# Side-chain replacements in a nanobody directed at a DUF7716 domain

The target was a DUF7716 domain-containing protein from Actinomycetes.

Target sequence: MQSTLAEVLRTAAVLPWDHALYVSAGAGALTEETPVLVWDVDDVVDDGSDLPAAARALGYEYLIGIQDVRGVVENARAQRPAPTIADLLAALRYYVAHDAFISWR

Starting nanobody, numbered sequentially along the chain: QVQLVESGGGSVQPGESLRLSCQASGRGARLHYMAWYRQAPGKQRELVARISIYLDPDYGDSAWGRFTISRDNTRNTVYLQMTSLNVEDTAVYYCNGELRYRGRGREREDYWGRGTQVTVSS

Predicted starting complex, target first:
Amino acid sequence: MQSTLAEVLRTAAVLPWDHALYVSAGAGALTEETPVLVWDVDDVVDDGSDLPAAARALGYEYLIGIQDVRGVVENARAQRPAPTIADLLAALRYYVAHDAFISWR
Amino acid sequence: QVQLVESGGGSVQPGESLRLSCQASGRGARLHYMAWYRQAPGKQRELVARISIYLDPDYGDSAWGRFTISRDNTRNTVYLQMTSLNVEDTAVYYCNGELRYRGRGREREDYWGRGTQVTVSS
């Protein structure tokens, strides 16, 4: 399934827990409009890459699992009751960059 | 195998600026993180700055307000713009890169350049 980071952040709670996000390594800075593939992490080609055929066809790489996206969104909502999509994106970018949840205090 | 080659080091006077570059080459040169470390004589190596492949930077204490890290993913090159240099900035500056694999795997490999000397003196 192809989508955007904004749509994934909006719908994270209903996406399948056993899927992940894949993005172009050439994406540069992640934005709300960044195209993503949402795909079963275990539906991979047998070539040691650990990539789905659909991700390989697009030149996409693993970004983050849906369980972790849900964790990012839940953590952000625990800090701000109604975070914007921009807030959620900042939290996701922080998590991807630091392997840790953002803190807004 | 990834090779990191630094350039742009040299001698400058206090208050001047320098721009360091580090180019990654070889198989797997698309590094998830690239960073600058430095080591002054008699001191431990310290992080100056690092930047992810998604262009999110993180700065060490020594860089605050004076140094800017950036990277060009099409050239596999990281830069460190240093301004308002002072004698305490004299050190060997090392490029570091962390390779993460493209799939879900968590394997990581670190690569280091040979370093480039920066000397700030009157």

All structures and binding effects described here were predicted by computation, and none was measured experimentally.

## I53K and R102Y

The starting nanobody served as the first template. Its Ile53, in CDR2, grazed target Ala25 and Gly28, while Arg102, in CDR3, shared a backbone hydrogen bond with target Tyr62. Incorporating I53K and R102Y was predicted to reduce affinity, and the template was kept. The mutant could not be placed reliably on the target, so no contacts were available to explain the loss.

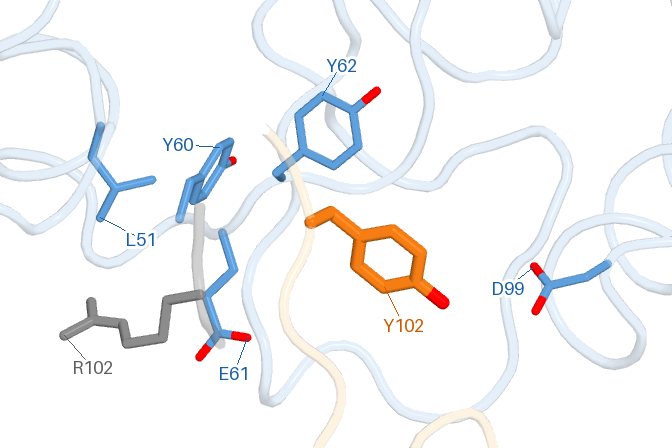
R102Y overlaid on the template's pose near target Glu61 and Tyr62, with the old side chain gray, the new one orange and target residues blue. Dashes in these pictures mark polar contacts in a single prediction; only those that persist from model to model count as bonds in the text.

## Y33S and I53L

Binder Tyr33, in CDR1, lay against target Ala97 and hydrogen-bonded to the backbone of Val96 and Ala97, whereas binder Ile53 made only glancing contact. Against the template, the Y33S and I53L mutant lost heavily on predicted affinity. No dependable binding mode emerged. Serine may have left the target helix uncovered with nothing to compensate, although the two replacements were not separated.

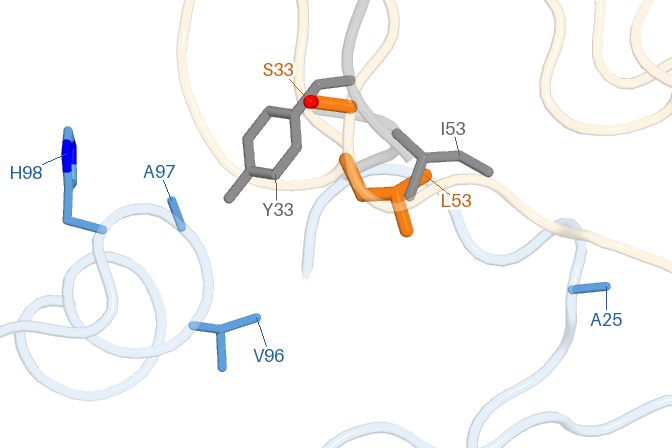
Y33S and I53L with target Ala25, Val96, Ala97 and His98.

## Y33K and L55I

This mutant replaced the same helix-contacting tyrosine along with Leu55, a CDR2 residue resting on target Gly28. Given Y33K and L55I, the binder was expected to bind much worse. Its position on the target was uncertain. A flexible, charged lysine and a β-branched isoleucine may each have fitted these shallow surfaces poorly, and neither was retained.

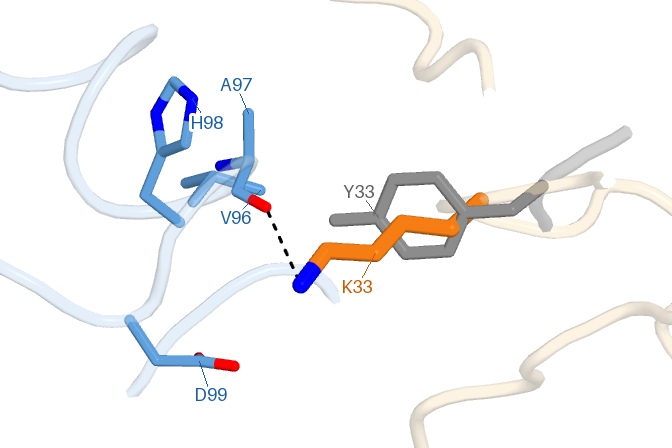
Y33K beside target Val96, Ala97, His98 and Asp99.

## R30I, D56E and R100Y

In the template, Arg30 of CDR1 leaned on target Ala25, Asp56 of CDR2 formed a salt bridge with target Arg93, and Arg100 of CDR3 formed another with target Asp99. Incorporating R30I, D56E and R100Y sharply reduced the computed affinity and gave no trustworthy complex. Removing two positive charges plausibly weakened the match to an acidic surface, and the longer glutamate may have added to the cost.

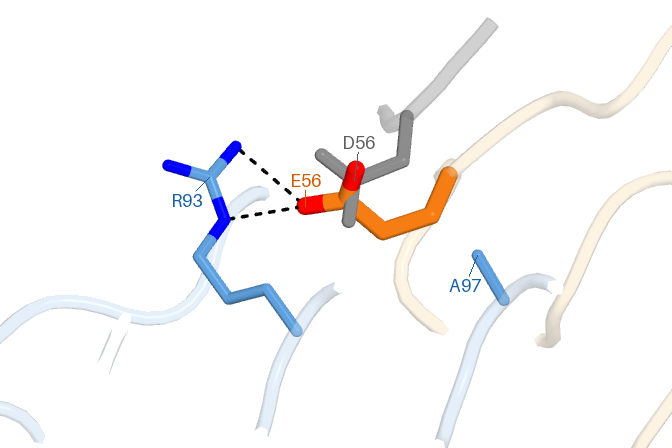
D56E beside target Arg93 and Ala97.

## H32F, Y33A and L55F

Binder His32, in CDR1, only brushed target Val96, leaving its neighbor Tyr33 to hold the helix, while Leu55 touched target Gly28. Against the template, the H32F, Y33A and L55F mutant won by a wide margin on predicted affinity and became the new template.

Phe32 covered target Val96 and Ala97, Phe55 extended across target Gly28 and Ala29, and Ala33 had no lasting contact. Binder Arg100 took over the backbone hydrogen bonds formerly made by Tyr33, and Arg106 replaced it as the partner of target Asp99. Binder Arg102 lost its backbone bond to target Tyr62, and Arg104 its contact with target Val41. The rings probably buried more nonpolar surface while alanine made room for Arg100, but the gain could be assigned only to the set.

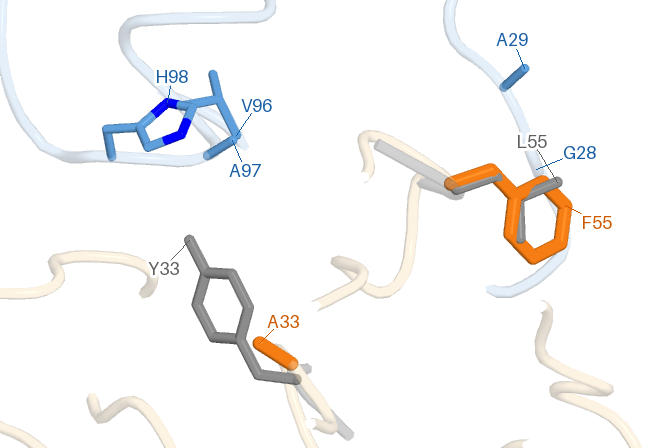
L55F and Y33A with target Gly28, Ala29, Val96 and Ala97.

## I53K, Y101F and R102Y

In the new template, neither Ile53 nor the CDR3 residue Tyr101 touched the target consistently, and Arg102 merely skimmed target Asp50 and Tyr62. With I53K, Y101F and R102Y, the binder was expected to bind far more weakly. No reliable pose was found, and the sparse original contacts did not explain so large a loss.

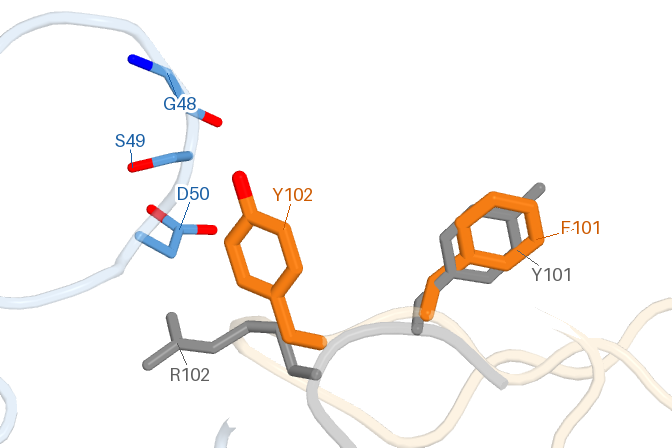
R102Y and Y101F overlaid on the template's pose near target Gly48, Ser49 and Asp50.

## F32H, Y101F and R102Y

The same two CDR3 replacements were next combined with a return to histidine at binder position 32, where phenylalanine had covered target Val96 and Ala97. Incorporating all three was predicted to reduce affinity greatly.

His32 touched Val96 and bonded to its backbone but did not cover Ala97, to which binder Arg100 also lost its hydrogen bond. Tyr102 settled against target Tyr62, and Phe101 made no stable contact. Poorer coverage of the helix was one likely cause. Removing the Tyr101 hydroxyl, as in the preceding mutant, may also have disturbed CDR3.

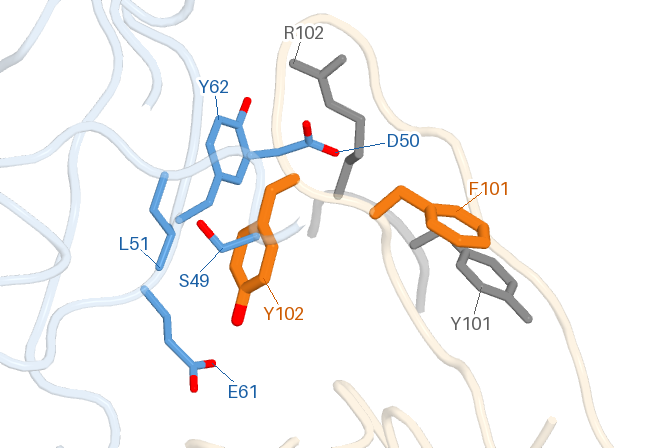
R102Y and Y101F with target Asp50, Glu61 and Tyr62.

## S52T and R102Y

Binder Ser52, in CDR2, scarcely reached target Ala97, and Arg102 was similarly loose against target Asp50 and Tyr62. Compared with the template, the S52T and R102Y mutant won on computed affinity, and both replacements were carried forward.

Thr52 packed against Ala97, presumably through its added methyl group, and Tyr102 lay across target Glu61 and Tyr62. Two marginal contacts had thus become firm ones. R102Y had also appeared in three losing mutants, so either its value depended on the accompanying residues or threonine supplied much of the gain.

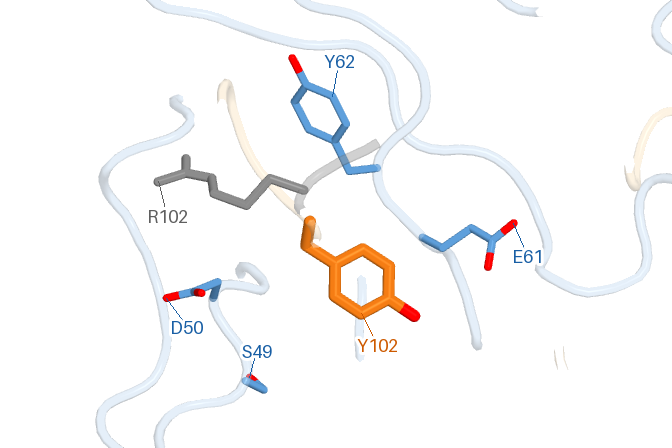
R102Y among target Ser49, Asp50, Glu61 and Tyr62.

## R30N and I53K

Binder Arg30 now rested on target Ala25, bonded to its backbone and formed a salt bridge with target Glu61, while Ile53 grazed target Gly28. Given R30N and I53K, the binder was expected to bind about as well as before, and the template stood. Asn30 hardly reached Glu61, but Lys53 took over the salt bridge. This suggested that the positive charge facing Glu61 could come from either CDR1 or CDR2.

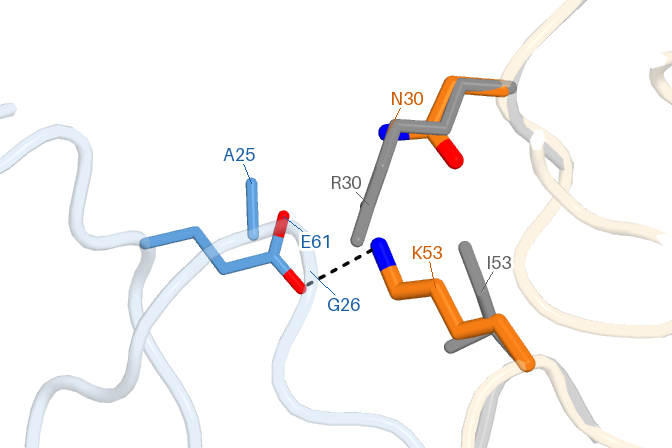
R30N and I53K with target Ala25, Gly26 and Glu61.

## R30K, D56G and R100N

Three charged binder residues were replaced: Arg30, which engaged target Ala25 and Glu61; Asp56, paired with target Arg93; and Arg100, bonded to the backbone of target Val96. Incorporating R30K, D56G and R100N cut the predicted affinity severely and left the pose unresolved. Glycine cannot form a salt bridge and asparagine lacks the reach of arginine, so several polar links may have failed together.

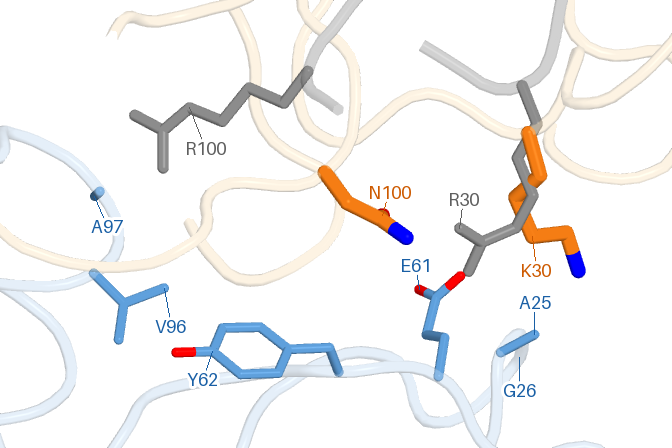
R30K and R100N with target Ala25, Glu61, Val96 and Ala97.

## D56I, Y102D and R104Y

Binder Asp56 paired with target Arg93, Tyr102 covered target Glu61 and Tyr62, and Arg104 in CDR3 lightly touched target Tyr62 and Gln67. Against the template, the D56I, Y102D and R104Y mutant lost badly on modelled affinity. No credible complex was obtained. Isoleucine offered Arg93 no countercharge, and an aspartate near Glu61 would probably have been repelled.

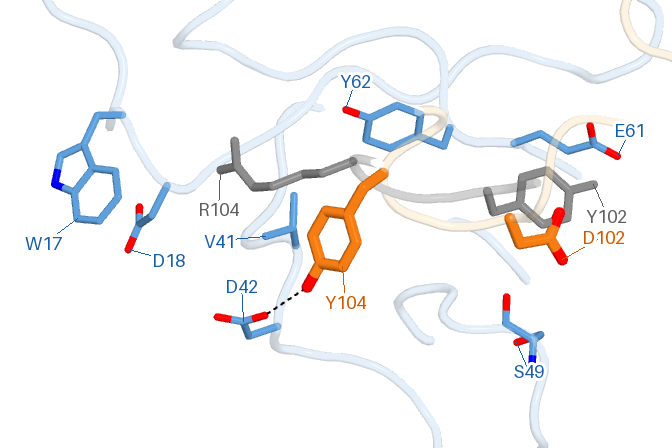
R104Y and Y102D with target Val41, Asp42, Glu61 and Tyr62.

## R30Y, F32Y and Y54I

Binder Tyr54, in CDR2, sat among target Val23, Leu30, Leu63 and Val96 and hydrogen-bonded to Glu61. Binder Arg30 shared that glutamate, and Phe32 covered the target helix. With R30Y, F32Y and Y54I, much weaker binding was expected.

The nanobody shifted on the target. Ile54 gained a backbone bond to target Ala29 but kept only Leu30 and Val96 of its former partners. Tyr32 moved onto target Leu63, and Tyr30 touched Ala25 and Glu61 without a salt bridge. Binder Arg100 traded its bond to target Val96 for pairing with Asp99. Isoleucine may have been too small to fill the hydrophobic patch and hold the original orientation.

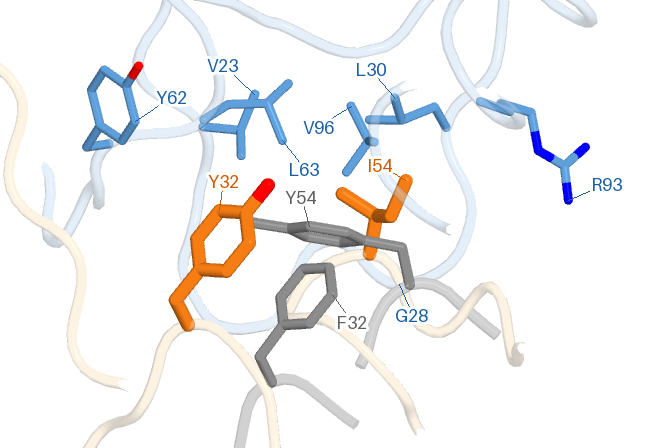
Y54I and F32Y with target Val23, Leu30, Leu63 and Val96.

## R30Y and D56E

This mutant altered two salt-bridging binder residues, Arg30 opposite target Glu61 and Asp56 opposite target Arg93. Incorporating R30Y and D56E was predicted to lower affinity steeply. Glu56 kept its bridge and also touched target Ala97, whereas Tyr30 had no persistent contact and binder Arg100 lost its bond to target Val96. The missing arginine contacts seemed the likelier cause, though a cost from the longer acid could not be excluded.

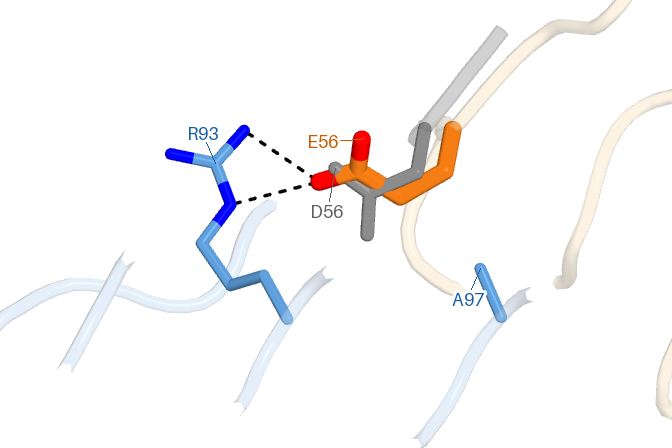
D56E with target Arg93 and Ala97.

## R30W, Y54E and G103S

Binder Arg30 held target Ala25 and Glu61, Tyr54 occupied the hydrophobic patch, and Gly103 in CDR3 just reached target Tyr62. Against the template, the R30W, Y54E and G103S mutant fell far behind on predicted affinity. It could not be positioned with confidence. A glutamate among nonpolar side chains and close to Glu61 was probably unfavorable, particularly with the positive charge of Arg30 gone.

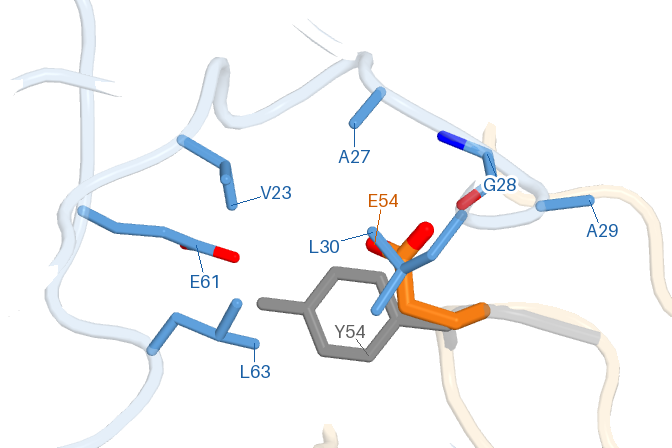
Y54E overlaid on the template's pose near target Val23, Leu30, Glu61 and Leu63.

## F55L, L99R and R108T

Binder Phe55 lay over target Gly28 and Ala29. In CDR3, Leu99 had no regular contact and Arg108 only brushed target Asp99. Given F55L, L99R and R108T, the binder was expected to bind much as before, and the template was unchanged. Leu55 covered the same loop residues, while Arg99 and Thr108 formed no stable contacts. The target loop therefore appeared not to require an aromatic ring.

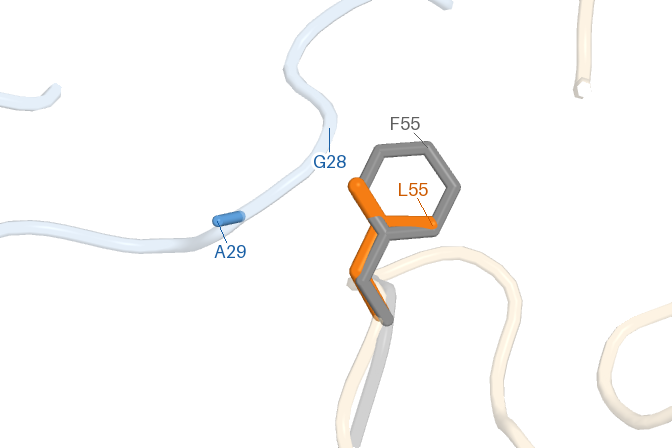
F55L beside target Gly28 and Ala29.

## F32H, F55Y and R108T

R108T, at the edge of the interface, was then combined with replacements of binder Phe32, on target Val96 and Ala97, and Phe55, on target Gly28 and Ala29. Incorporating F32H, F55Y and R108T reduced the computed affinity.

His32 bonded to the Val96 backbone but did not pack against the helix, Tyr55 retained only Gly28, and binder Asp58 no longer rested on target His98. Since R108T had been tolerated in the preceding mutant, the two more polar rings were the probable cause.

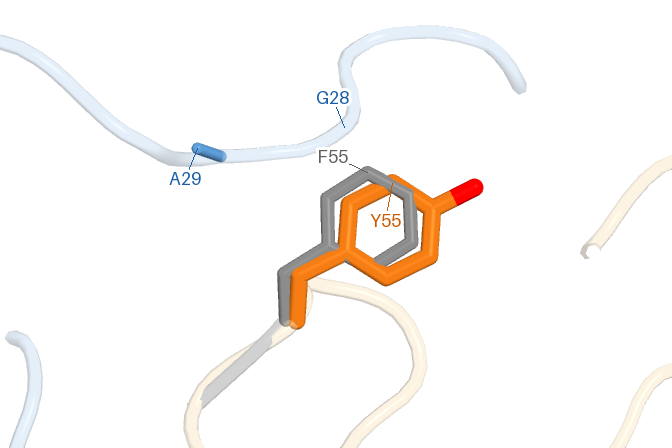
F55Y beside target Gly28 and Ala29.

## R50H and Y102V

Binder Arg50, in CDR2, hydrogen-bonded to the backbone of target Ala97, and Tyr102 spanned target Glu61 and Tyr62. Against the template, the R50H and Y102V mutant lost by a large margin on predicted affinity. His50 made no sustained contact, Val102 touched only Tyr62, and binder Arg106 lost its salt bridge with target Asp99. Both new side chains were plausibly too short for their sites.

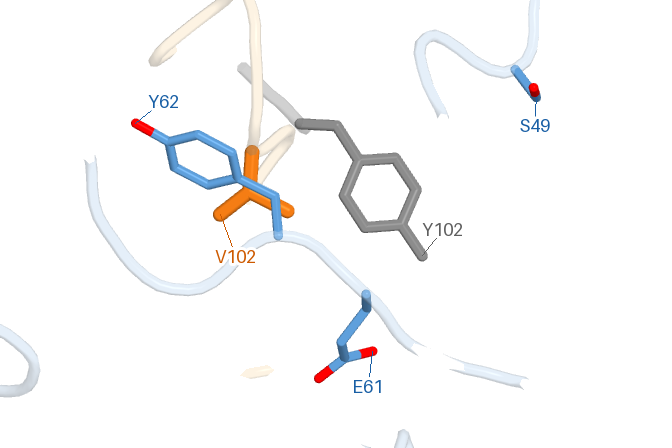
Y102V with target Ser49, Glu61 and Tyr62.

## R30H, R50I and Y54F

Binder Arg30 and Tyr54 both made polar contacts with target Glu61, and Arg50 bonded to the backbone of target Ala97. With R30H, R50I and Y54F, the binder was expected to bind far worse. No well-defined complex resulted. Phenylalanine preserved the ring but not the hydroxyl, so all three polar contacts may have been lost, and the importance of the hydroxyl alone remained unknown.

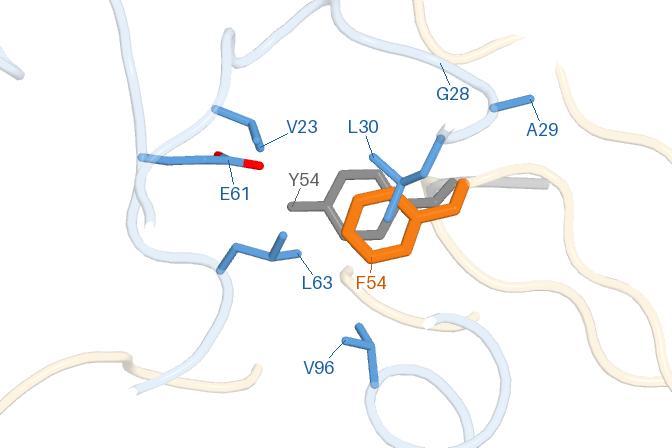
Y54F overlaid on the template's pose near target Val23, Leu30, Glu61 and Leu63.

## The final design and the preferences of the target

The best design carried H32F, Y33A, S52T, L55F and R102Y. Its interface was modelled with confidence, and its predicted binding was far better than that of the starting nanobody.

Final sequence: QVQLVESGGGSVQPGESLRLSCQASGRGARLFAMAWYRQAPGKQRELVARITIYFDPDYGDSAWGRFTISRDNTRNTVYLQMTSLNVEDTAVYYCNGELRYYGRGREREDYWGRGTQVTVSS

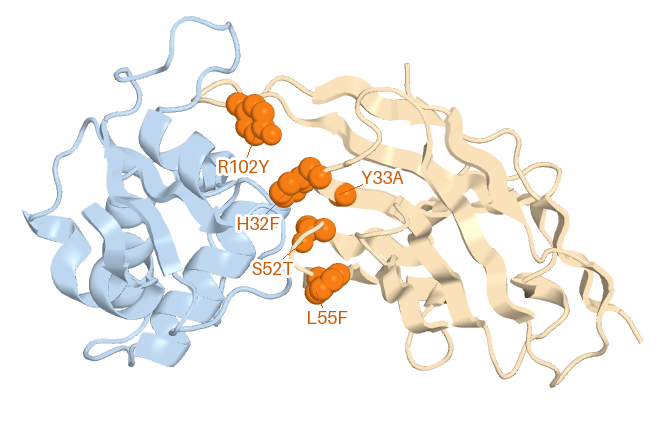
The whole final complex, with the target pale blue, the binder pale orange and side chains that differ from the start as orange spheres.

The predictions favored broad nonpolar coverage. Binder Tyr54 filled the patch formed by target Val23, Leu30, Leu63 and Val96, while Phe32 and Thr52, accompanied by a small residue at position 33, covered the target helix at Val96 and Ala97. Phenylalanine or leucine at binder position 55 suited the target loop at Gly28 and Ala29, and tyrosine at 102 suited target Glu61 and Tyr62.

Around these contacts, the predictions favored complementary charges and long hydrogen-bond donors. Target Glu61 was best met by binder Arg30 or alternatively Lys53, target Arg93 by Asp56, and target Asp68 and Asp99 by Arg106. Binder Arg50 and Arg100 reached the helix backbone, and Asp58 bonded to target His98.

Because every mutant combined replacements, the cautions remained inferences. The predictions argued against histidine at binder position 32, shorter side chains at 50, 54 or 100, acidic residues at 54 or 102, phenylalanine at 101, and leaving target Glu61 or Arg93 without an oppositely charged partner.